# Nanobody mutations at a helix-and-loop site on formate dehydrogenase

The site on this gammaproteobacterial formate dehydrogenase mixes acidic side chains with aliphatic ones, across helices and a connecting loop. A binder covering such a surface must compensate the polar groups it strips of water while fitting the nonpolar ones. All structures and binding effects were computed rather than measured.

Target sequence: MSHRTQNLIKMINQIADHTPLKDGDEKAAEVVAAHIQKFWAQPMRADIKHYLETDGSELNVLAAKAVRLL

Starting nanobody (VHH): QVQLQESGGGLVQAGGSLTLSCAVSGLTARLNAYGWFRQAPGKEREFVAAIRLIKGSKYYTDSVKGRFTISRDNAKNTVFLQMNSLKPEDTAVYYCAAREAKLGGGGLGPSDYQYWGQGTQVTVSS

Computed backbone of the complex, before any changes:
């Protein structure tokens, strides 16, 4: 696993950890996904999607839900 | 902010079976794995089994492969350890544990888990 992919995993888990869950997990996943679509370059989004497809094990549950929405 | 409570331990004869349960509550969305560990008197806590949550991959220490099965019920936030063909050397306090996703960490050892139950005693008589 590349150094860039490791950093992307760290970033999305941190985004997910700081996203409020008061409106439910699906709404929180939408918020995380919207952040990634707005602020991450296309190659970064492609890399994190590929990681979920091939492994995904270091994503937390909310982060994984968000990646599935990209 | 995750709480774990084990149940299902007890006294059983060699060759017997037990099912351990672990009720999980709190902020489970930050987790990425559950594990079972055990500790016999005078020994270090050792890894028994783990389940990674995203793909459902299961891992076992060699001495329990083919005899123990880890599983979970997503609807109830419950983790199970089915223990079959029990041996006296399986005697220990069994602990349920939960792991948060961490930077660069893919380990399943005791230091990789942040939340622990109080343990349940399993005693296997010969």
């Amino acid at each position: 696993m590349s150094h860039r992919t490791q950093n992307l995993i760290k970033m999305i888990n941190q985004i997910a950890d700081h996203t409020p869950l008061k409106d439910g997990d699906e709404k929180a996943a939408e918020v995380v996904a919207a952040h990634i679509q707005k602020f991450w370059a296309q190659p970064m989004r492609a890399d994190i999607k590929h990681y979920l497809e091939t492994d995904g094990s270091e994503l937390n549950v909310l982060a994984a839900k968000a990646v599935r929405l990209l | 902010q995750v709480q774990l409570q084990e149940s299902g331990g007890g006294l059983v004869q060699a060759g017997g079976s037990l099912t351990l349960s672990c009720a999980v509550s709190g902020l489970t969305a930050r987790l990425n794995a559950y594990g079972w560990f055990r500790q016999a008197p005078g020994k270090e806590r050792e890894f028994v089994a783990a389940i990674r949550l995203i793909k459902g991959s299961k891992y076992y220490t060699d001495s329990v492969k083919g005899r123990f099965t880890i599983s979970r019920d997503n609807a109830k936030n419950t983790v199970f350890l089915q223990m079959n063909s029990l041996k006296p050397e399986d005697t220990a306090v069994y602990y349920c544990a939960a792991r948060e996703a961490k930077l660069g960490g893919g380990g399943l050892g005791p230091s990789d888990y942040q939340y622990w139950g109080q343990g349940t005693q399993v005693t296997v008589s010969s």

Residues are numbered sequentially along each chain, not by an antibody scheme. Every mutation was made in the nanobody and compared with the reference, meaning the best design up to that point.

## 1. I54V and A101P

I54 in CDR2 packed against target G56, L59, V61 and A64, and A101 in CDR3 against target N60. Versus the starting design, the pair was predicted to bind far better, and both were kept.

V54 gave up target V61 but gained a backbone hydrogen bond to target R68. P101 reached target N13 and E58 as well as N60, and the backbone of nanobody K102 bonded to target E58. Proline may have stiffened CDR3 in a useful shape, though neither mutation could be credited alone.

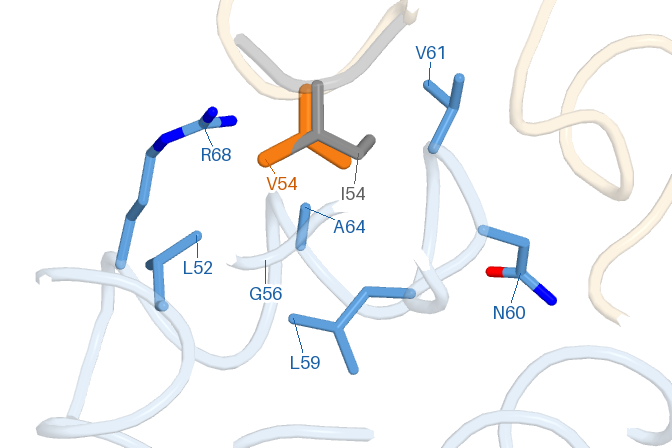
I54V near target G56, L59, A64 and R68, with the old side chain gray, the new one orange and target residues blue. Dashes in these pictures mark polar contacts in a single prediction; the text follows the consensus of the predictions, so the two can differ.

## 2. E100R

E100 in CDR3 had no steady target contact. The variant was predicted to bind better and became the reference.

R100 formed a salt bridge with target D17, while nanobody R30 lost its own. Because one bridge replaced another, the gain may have come from exchanging a negative charge for a positive one near an acidic surface.

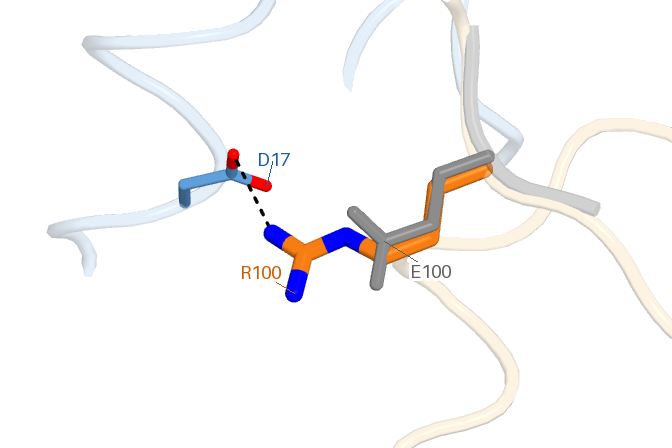
E100R beside target D17.

## 3. K55Y and K102H

K55 in CDR2 hydrogen-bonded to the backbone of target L52 and E53 and packed against target D55. K102 in CDR3 bonded through its backbone to target E58. Predicted affinity fell below the reference, and the pair was discarded.

H102 kept the backbone bond, whereas Y55 held only target L52. Nanobody R52 lost its salt bridge to target E58, and V54 lost target L59. Removing two positive charges near acidic residues plausibly contributed.

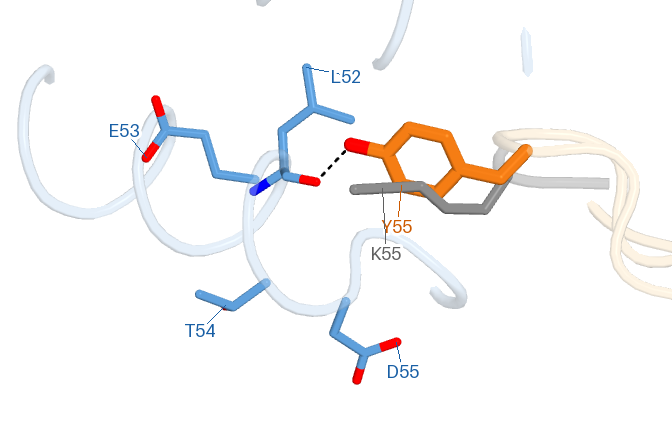
K55Y near target L52, E53 and D55.

## 4. R30D and R99F

R30 in CDR1 packed on target D17 and bonded to its backbone, while R99 in CDR3 formed a salt bridge with target E58. With both mutations, the modelled complex seemed far more loosely bound, and they were dropped.

No reliable binding geometry emerged. An aspartate facing target D17 could have been repelled, and phenylalanine cannot form a salt bridge, but the two effects were not separated.

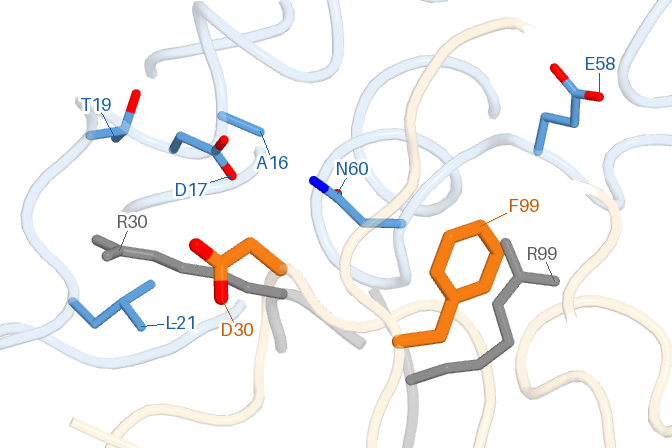
R30D and R99F near target D17 and E58.

## 5. L53R

L53 in CDR2 packed against target V61. Versus the reference, L53R was predicted to bind far worse and was not kept.

R53 still touched that valine, and nanobody L103 gained target Q6 and E58. However, R52 lost its bridge to target E58, and V54 lost target L59. A long, charged side chain probably suited this nonpolar spot poorly and disturbed its neighbors.

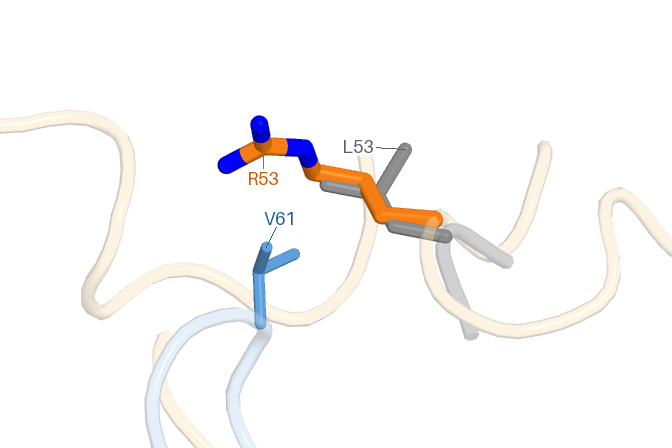
L53R beside target V61.

## 6. A29S, L103I and G105S

A29 in CDR1 made backbone-to-backbone hydrogen bonds with target V61 and L62. In CDR3, L103 packed on target K10, and G105 grazed target E58. This variant was predicted to bind better, and all three mutations were carried forward.

S29 and S105 behaved like their predecessors, while I103 spread across target Q6, I9, K10 and E58. The broader packing was the visible change, but this trial could not establish it as the cause.

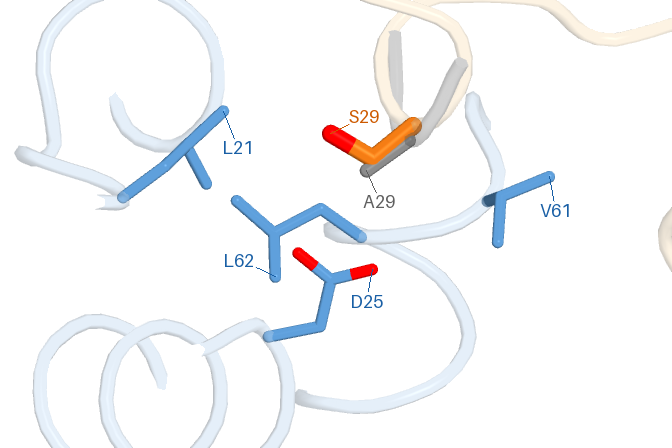
A29S near target V61 and L62.

## 7. V54A and K55N

V54 packed against target G56, L59 and A64, next to K55 and its bonds to the backbone of target L52 and E53. Computed affinity sank far below the reference, which was retained.

A54 kept only the backbone bond to target R68, and N55 bonded to the backbone of target D55 instead. Nanobody R30 regained its bridge to target D17. Both shorter side chains gave up contacts, so either could have been responsible.

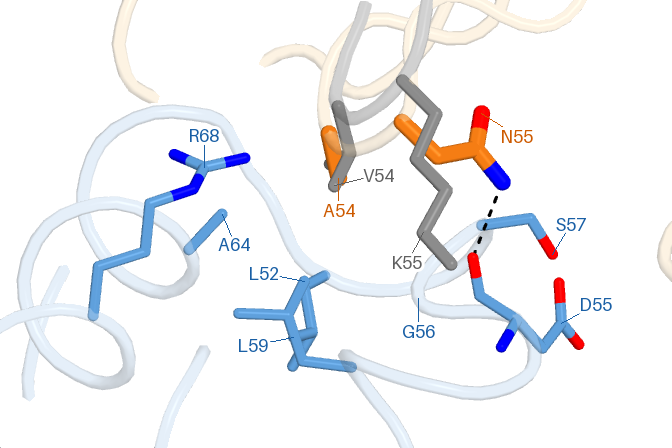
V54A and K55N near target L52, D55, L59 and A64.

## 8. K55T and I103L

K55 bonded to target L52 and E53, and I103 lay against target Q6, I9, K10 and E58. With these mutations, the predicted complex seemed much less tightly bound, and the pair was rejected.

L103 kept all four partners, but T55 only brushed target D55. Nanobody V54 lost its bond to target R68, although the bridge from R30 to target D17 returned. These changes pointed toward position 55.

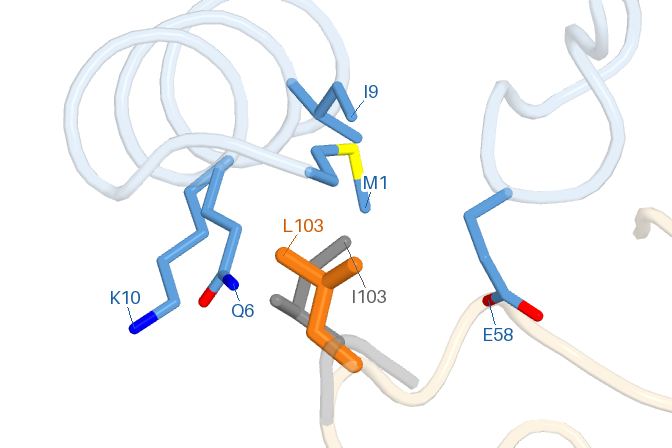
I103L near target Q6, I9, K10 and E58.

## 9. I103L

I103, with its four target partners, was now mutated alone. Versus the reference, I103L was predicted to bind about equally well, and isoleucine stayed.

L103 touched only target K10, so the wider packing appeared dispensable. This weakened the case for isoleucine in trial 6 and further implicated K55T in trial 8.

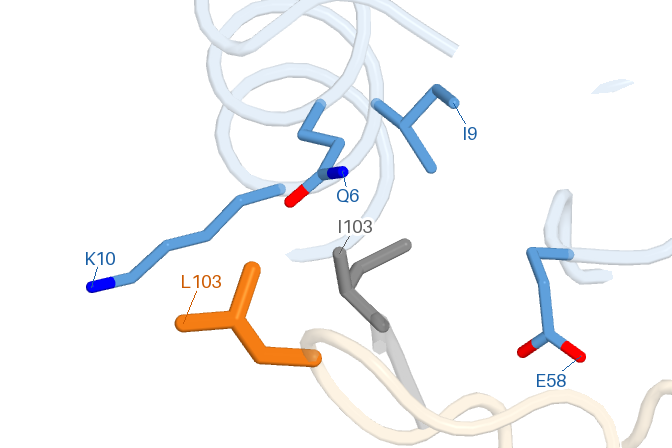
I103L with target Q6, I9, K10 and E58.

## 10. K58T

Nanobody K58 in CDR2 made no steady contact with the target. The variant was expected to bind about the same and was not adopted.

T58 was equally uninvolved, suggesting that positive charge mattered little at this position.

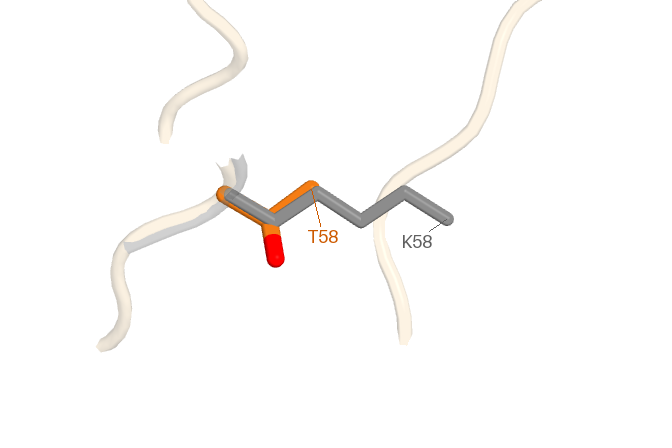
K58T, with no target residue close enough to be drawn.

## 11. P101L

P101 packed against target N13, E58 and N60. Predicted affinity dropped far below the reference, so proline was retained.

L101 found no steady partner, and nanobody N32 and K102 both lost hydrogen bonds to target E58. Leucine is bulkier and leaves the backbone freer, either of which could have unseated the loop.

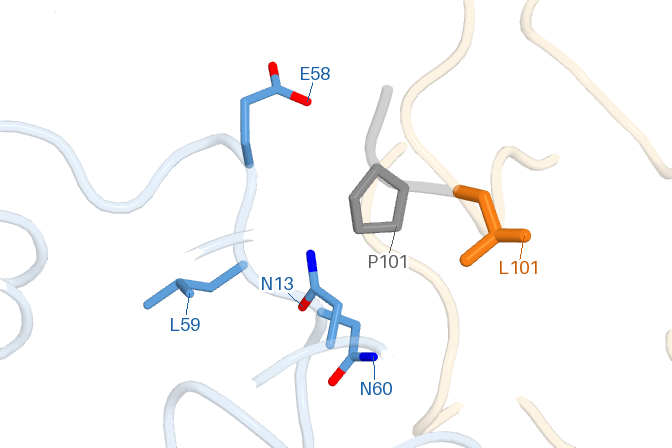
P101L near target N13, E58 and N60.

## 12. L27I, S29F and K55H

In CDR1, L27 grazed target L21, and S29 paired with the backbone of target V61 and L62. K55 contacted target L52, E53 and D55. With the three mutations, the modelled complex seemed more loosely bound, and none was kept.

I27 changed little. F29 preserved the backbone bonds and added packing on target L21 and D25, and R30 again bridged to target D17. H55, like Y55 earlier, held only target L52, a loss that may have outweighed the additions.

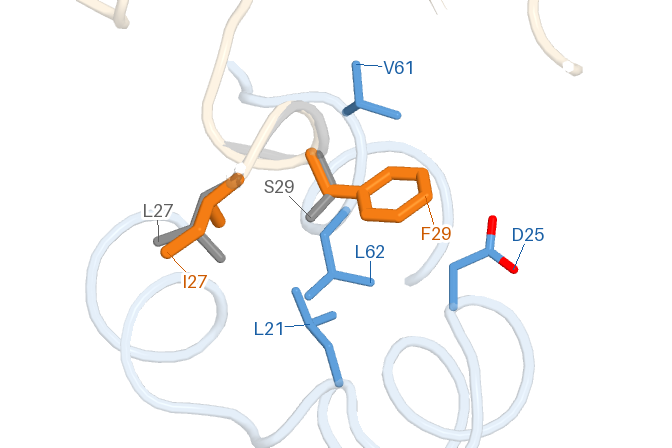
S29F and L27I near target L21, D25, V61 and L62.

## 13. R99K and G109R

In CDR3, R99 formed a salt bridge with target E58, whereas G109 had no steady partner. Versus the reference, the pair was predicted to bind about as well and was not carried forward.

Neither new residue engaged the target steadily, and nanobody N32 lost its bond to target E58. The contacts did not explain the unchanged outcome, though the added positive charge might have compensated.

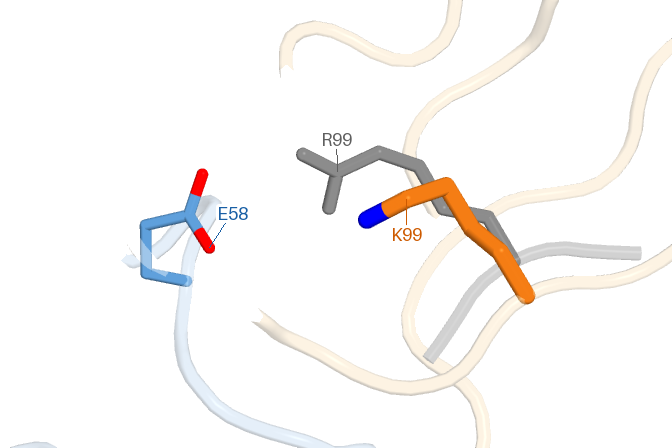
R99K beside target E58.

## 14. P101D

P101 sat against target N13, E58 and N60. The aspartate variant was predicted to bind far worse and was discarded.

D101 kept only target N13 and placed its negative charge close to target D17. Nanobody N32 lost its bond to the backbone of target S57. Repulsion probably contributed, but uncharged leucine had also fared badly, suggesting that proline's shape mattered too.

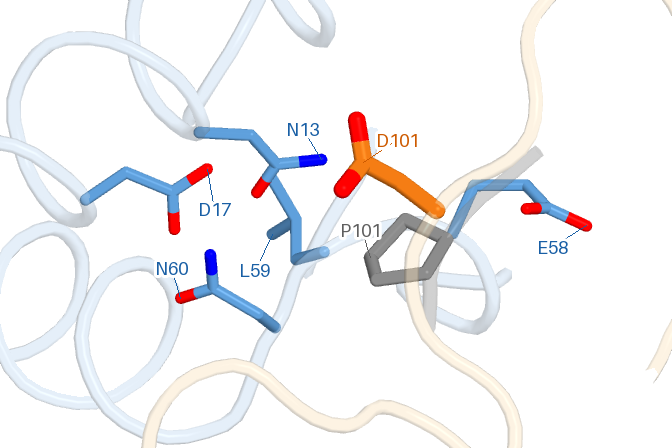
P101D near target N13, D17, E58 and N60.

## 15. N32G, K102V and S105D

N32 in CDR1 hydrogen-bonded to target E58 and the backbone of target S57. In CDR3, the K102 backbone also bonded to target E58, which S105 lightly touched. Computed affinity fell far below the reference, and all three were dropped.

The nanobody could not be placed with confidence. Together, the mutations removed a hydrogen-bonding amide and a positive charge and added a negative charge, all plausibly unfavorable around a glutamate.

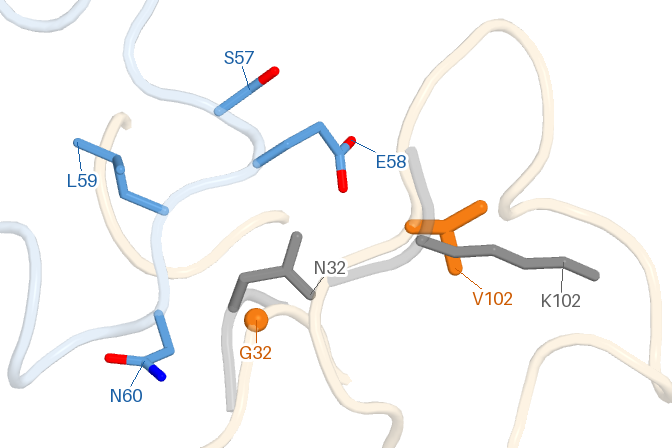
N32G and K102V near target S57 and E58.

## 16. G107L, G109R and Q114D

None of these three CDR3 residues contacted the target steadily. With the mutations, the predicted complex seemed about as tightly bound, and the reference was unchanged.

The replacements also stayed clear of the target, which probably explained the tolerance for added bulk and charge.

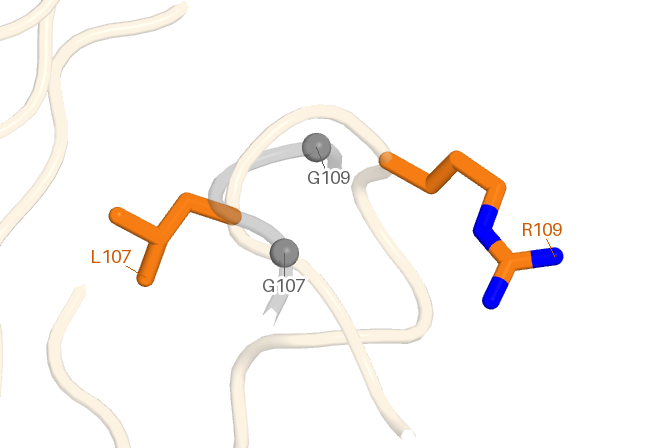
G107L and G109R, with no target residue close enough to be drawn.

## 17. K55T

K55, which bonded to the backbone of target L52 and E53, was mutated alone. Versus the reference, K55T was predicted to bind far worse, and lysine stayed.

T55 only skimmed target D55 and S57, and nanobody V54 lost its bond to target R68. This mutation was therefore enough to account for trial 8. Lysine probably supplied both the reach and the charge to cap exposed carbonyls at the end of the target helix, which tyrosine and histidine did only partly.

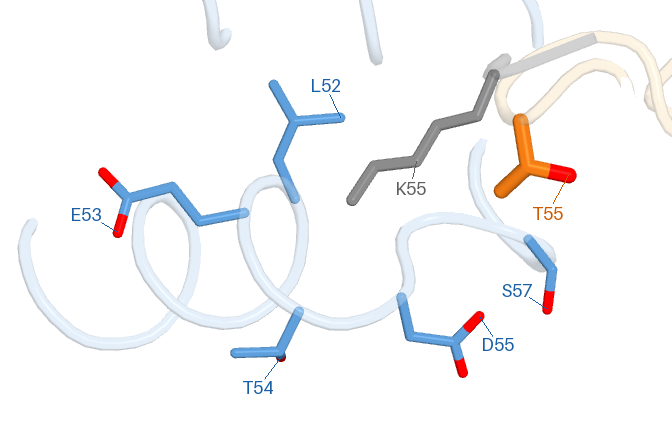
K55T near target L52, E53, D55 and S57.

## 18. V54N

V54 packed on target G56, L59 and A64, with a backbone bond to target R68. The variant was predicted to bind worse and was not kept.

N54 retained target A64 and R68 but exchanged packing on target G56 and L59 for hydrogen bonds to their backbone. Those bonds probably did not repay the cost of burying an amide in place of a nonpolar group.

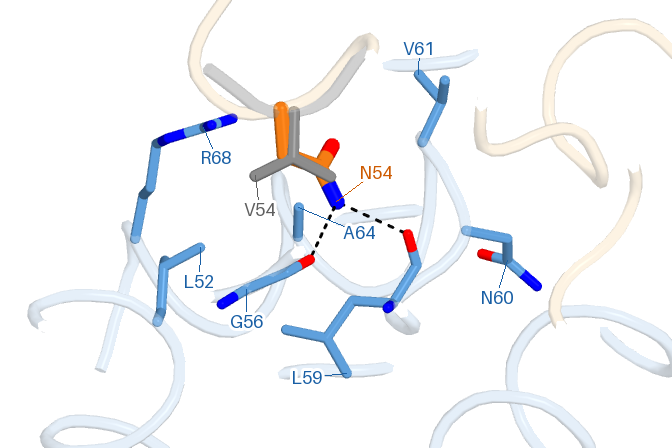
V54N near target G56, L59, A64 and R68.

## Final design

The best design came from trial 6 and carried A29S, I54V, E100R, A101P, L103I and G105S. It was predicted to bind far better than the start, with a confidently modelled interface.

Final sequence: QVQLQESGGGLVQAGGSLTLSCAVSGLTSRLNAYGWFRQAPGKEREFVAAIRLVKGSKYYTDSVKGRFTISRDNAKNTVFLQMNSLKPEDTAVYYCAARRPKIGSGGLGPSDYQYWGQGTQVTVSS

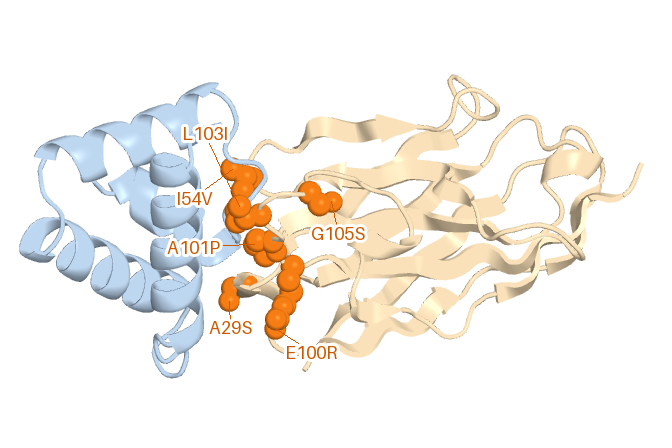
The final complex, with the target pale blue, the nanobody pale orange and side chains that differ from the start as orange spheres.

## What the predictions favored

In CDR2, the predictions favored leucine at 53 against target V61, a compact aliphatic residue at 54 against target L59 and A64, and lysine at 55 reaching the backbone of target L52 and E53. In CDR3, they favored proline at 101 and accepted either leucine or isoleucine at 103. Arginine was preferred to glutamate at 100, although its salt bridge did not persist in the final model.

CDR1 paired with the backbone of target V61 and L62 through positions 29 and 31. Nanobody R30 held target D17, while N32, R99 and the K102 backbone converged on target E58, though none was tested alone.

The predictions argued against acidic residues near target D17 and E58, charge at 53, a polar amide at 54, and replacing K55 or P101. Additional contacts did not by themselves improve predicted binding, and mutations at nanobody positions 58, 107, 109 and 114 made little difference.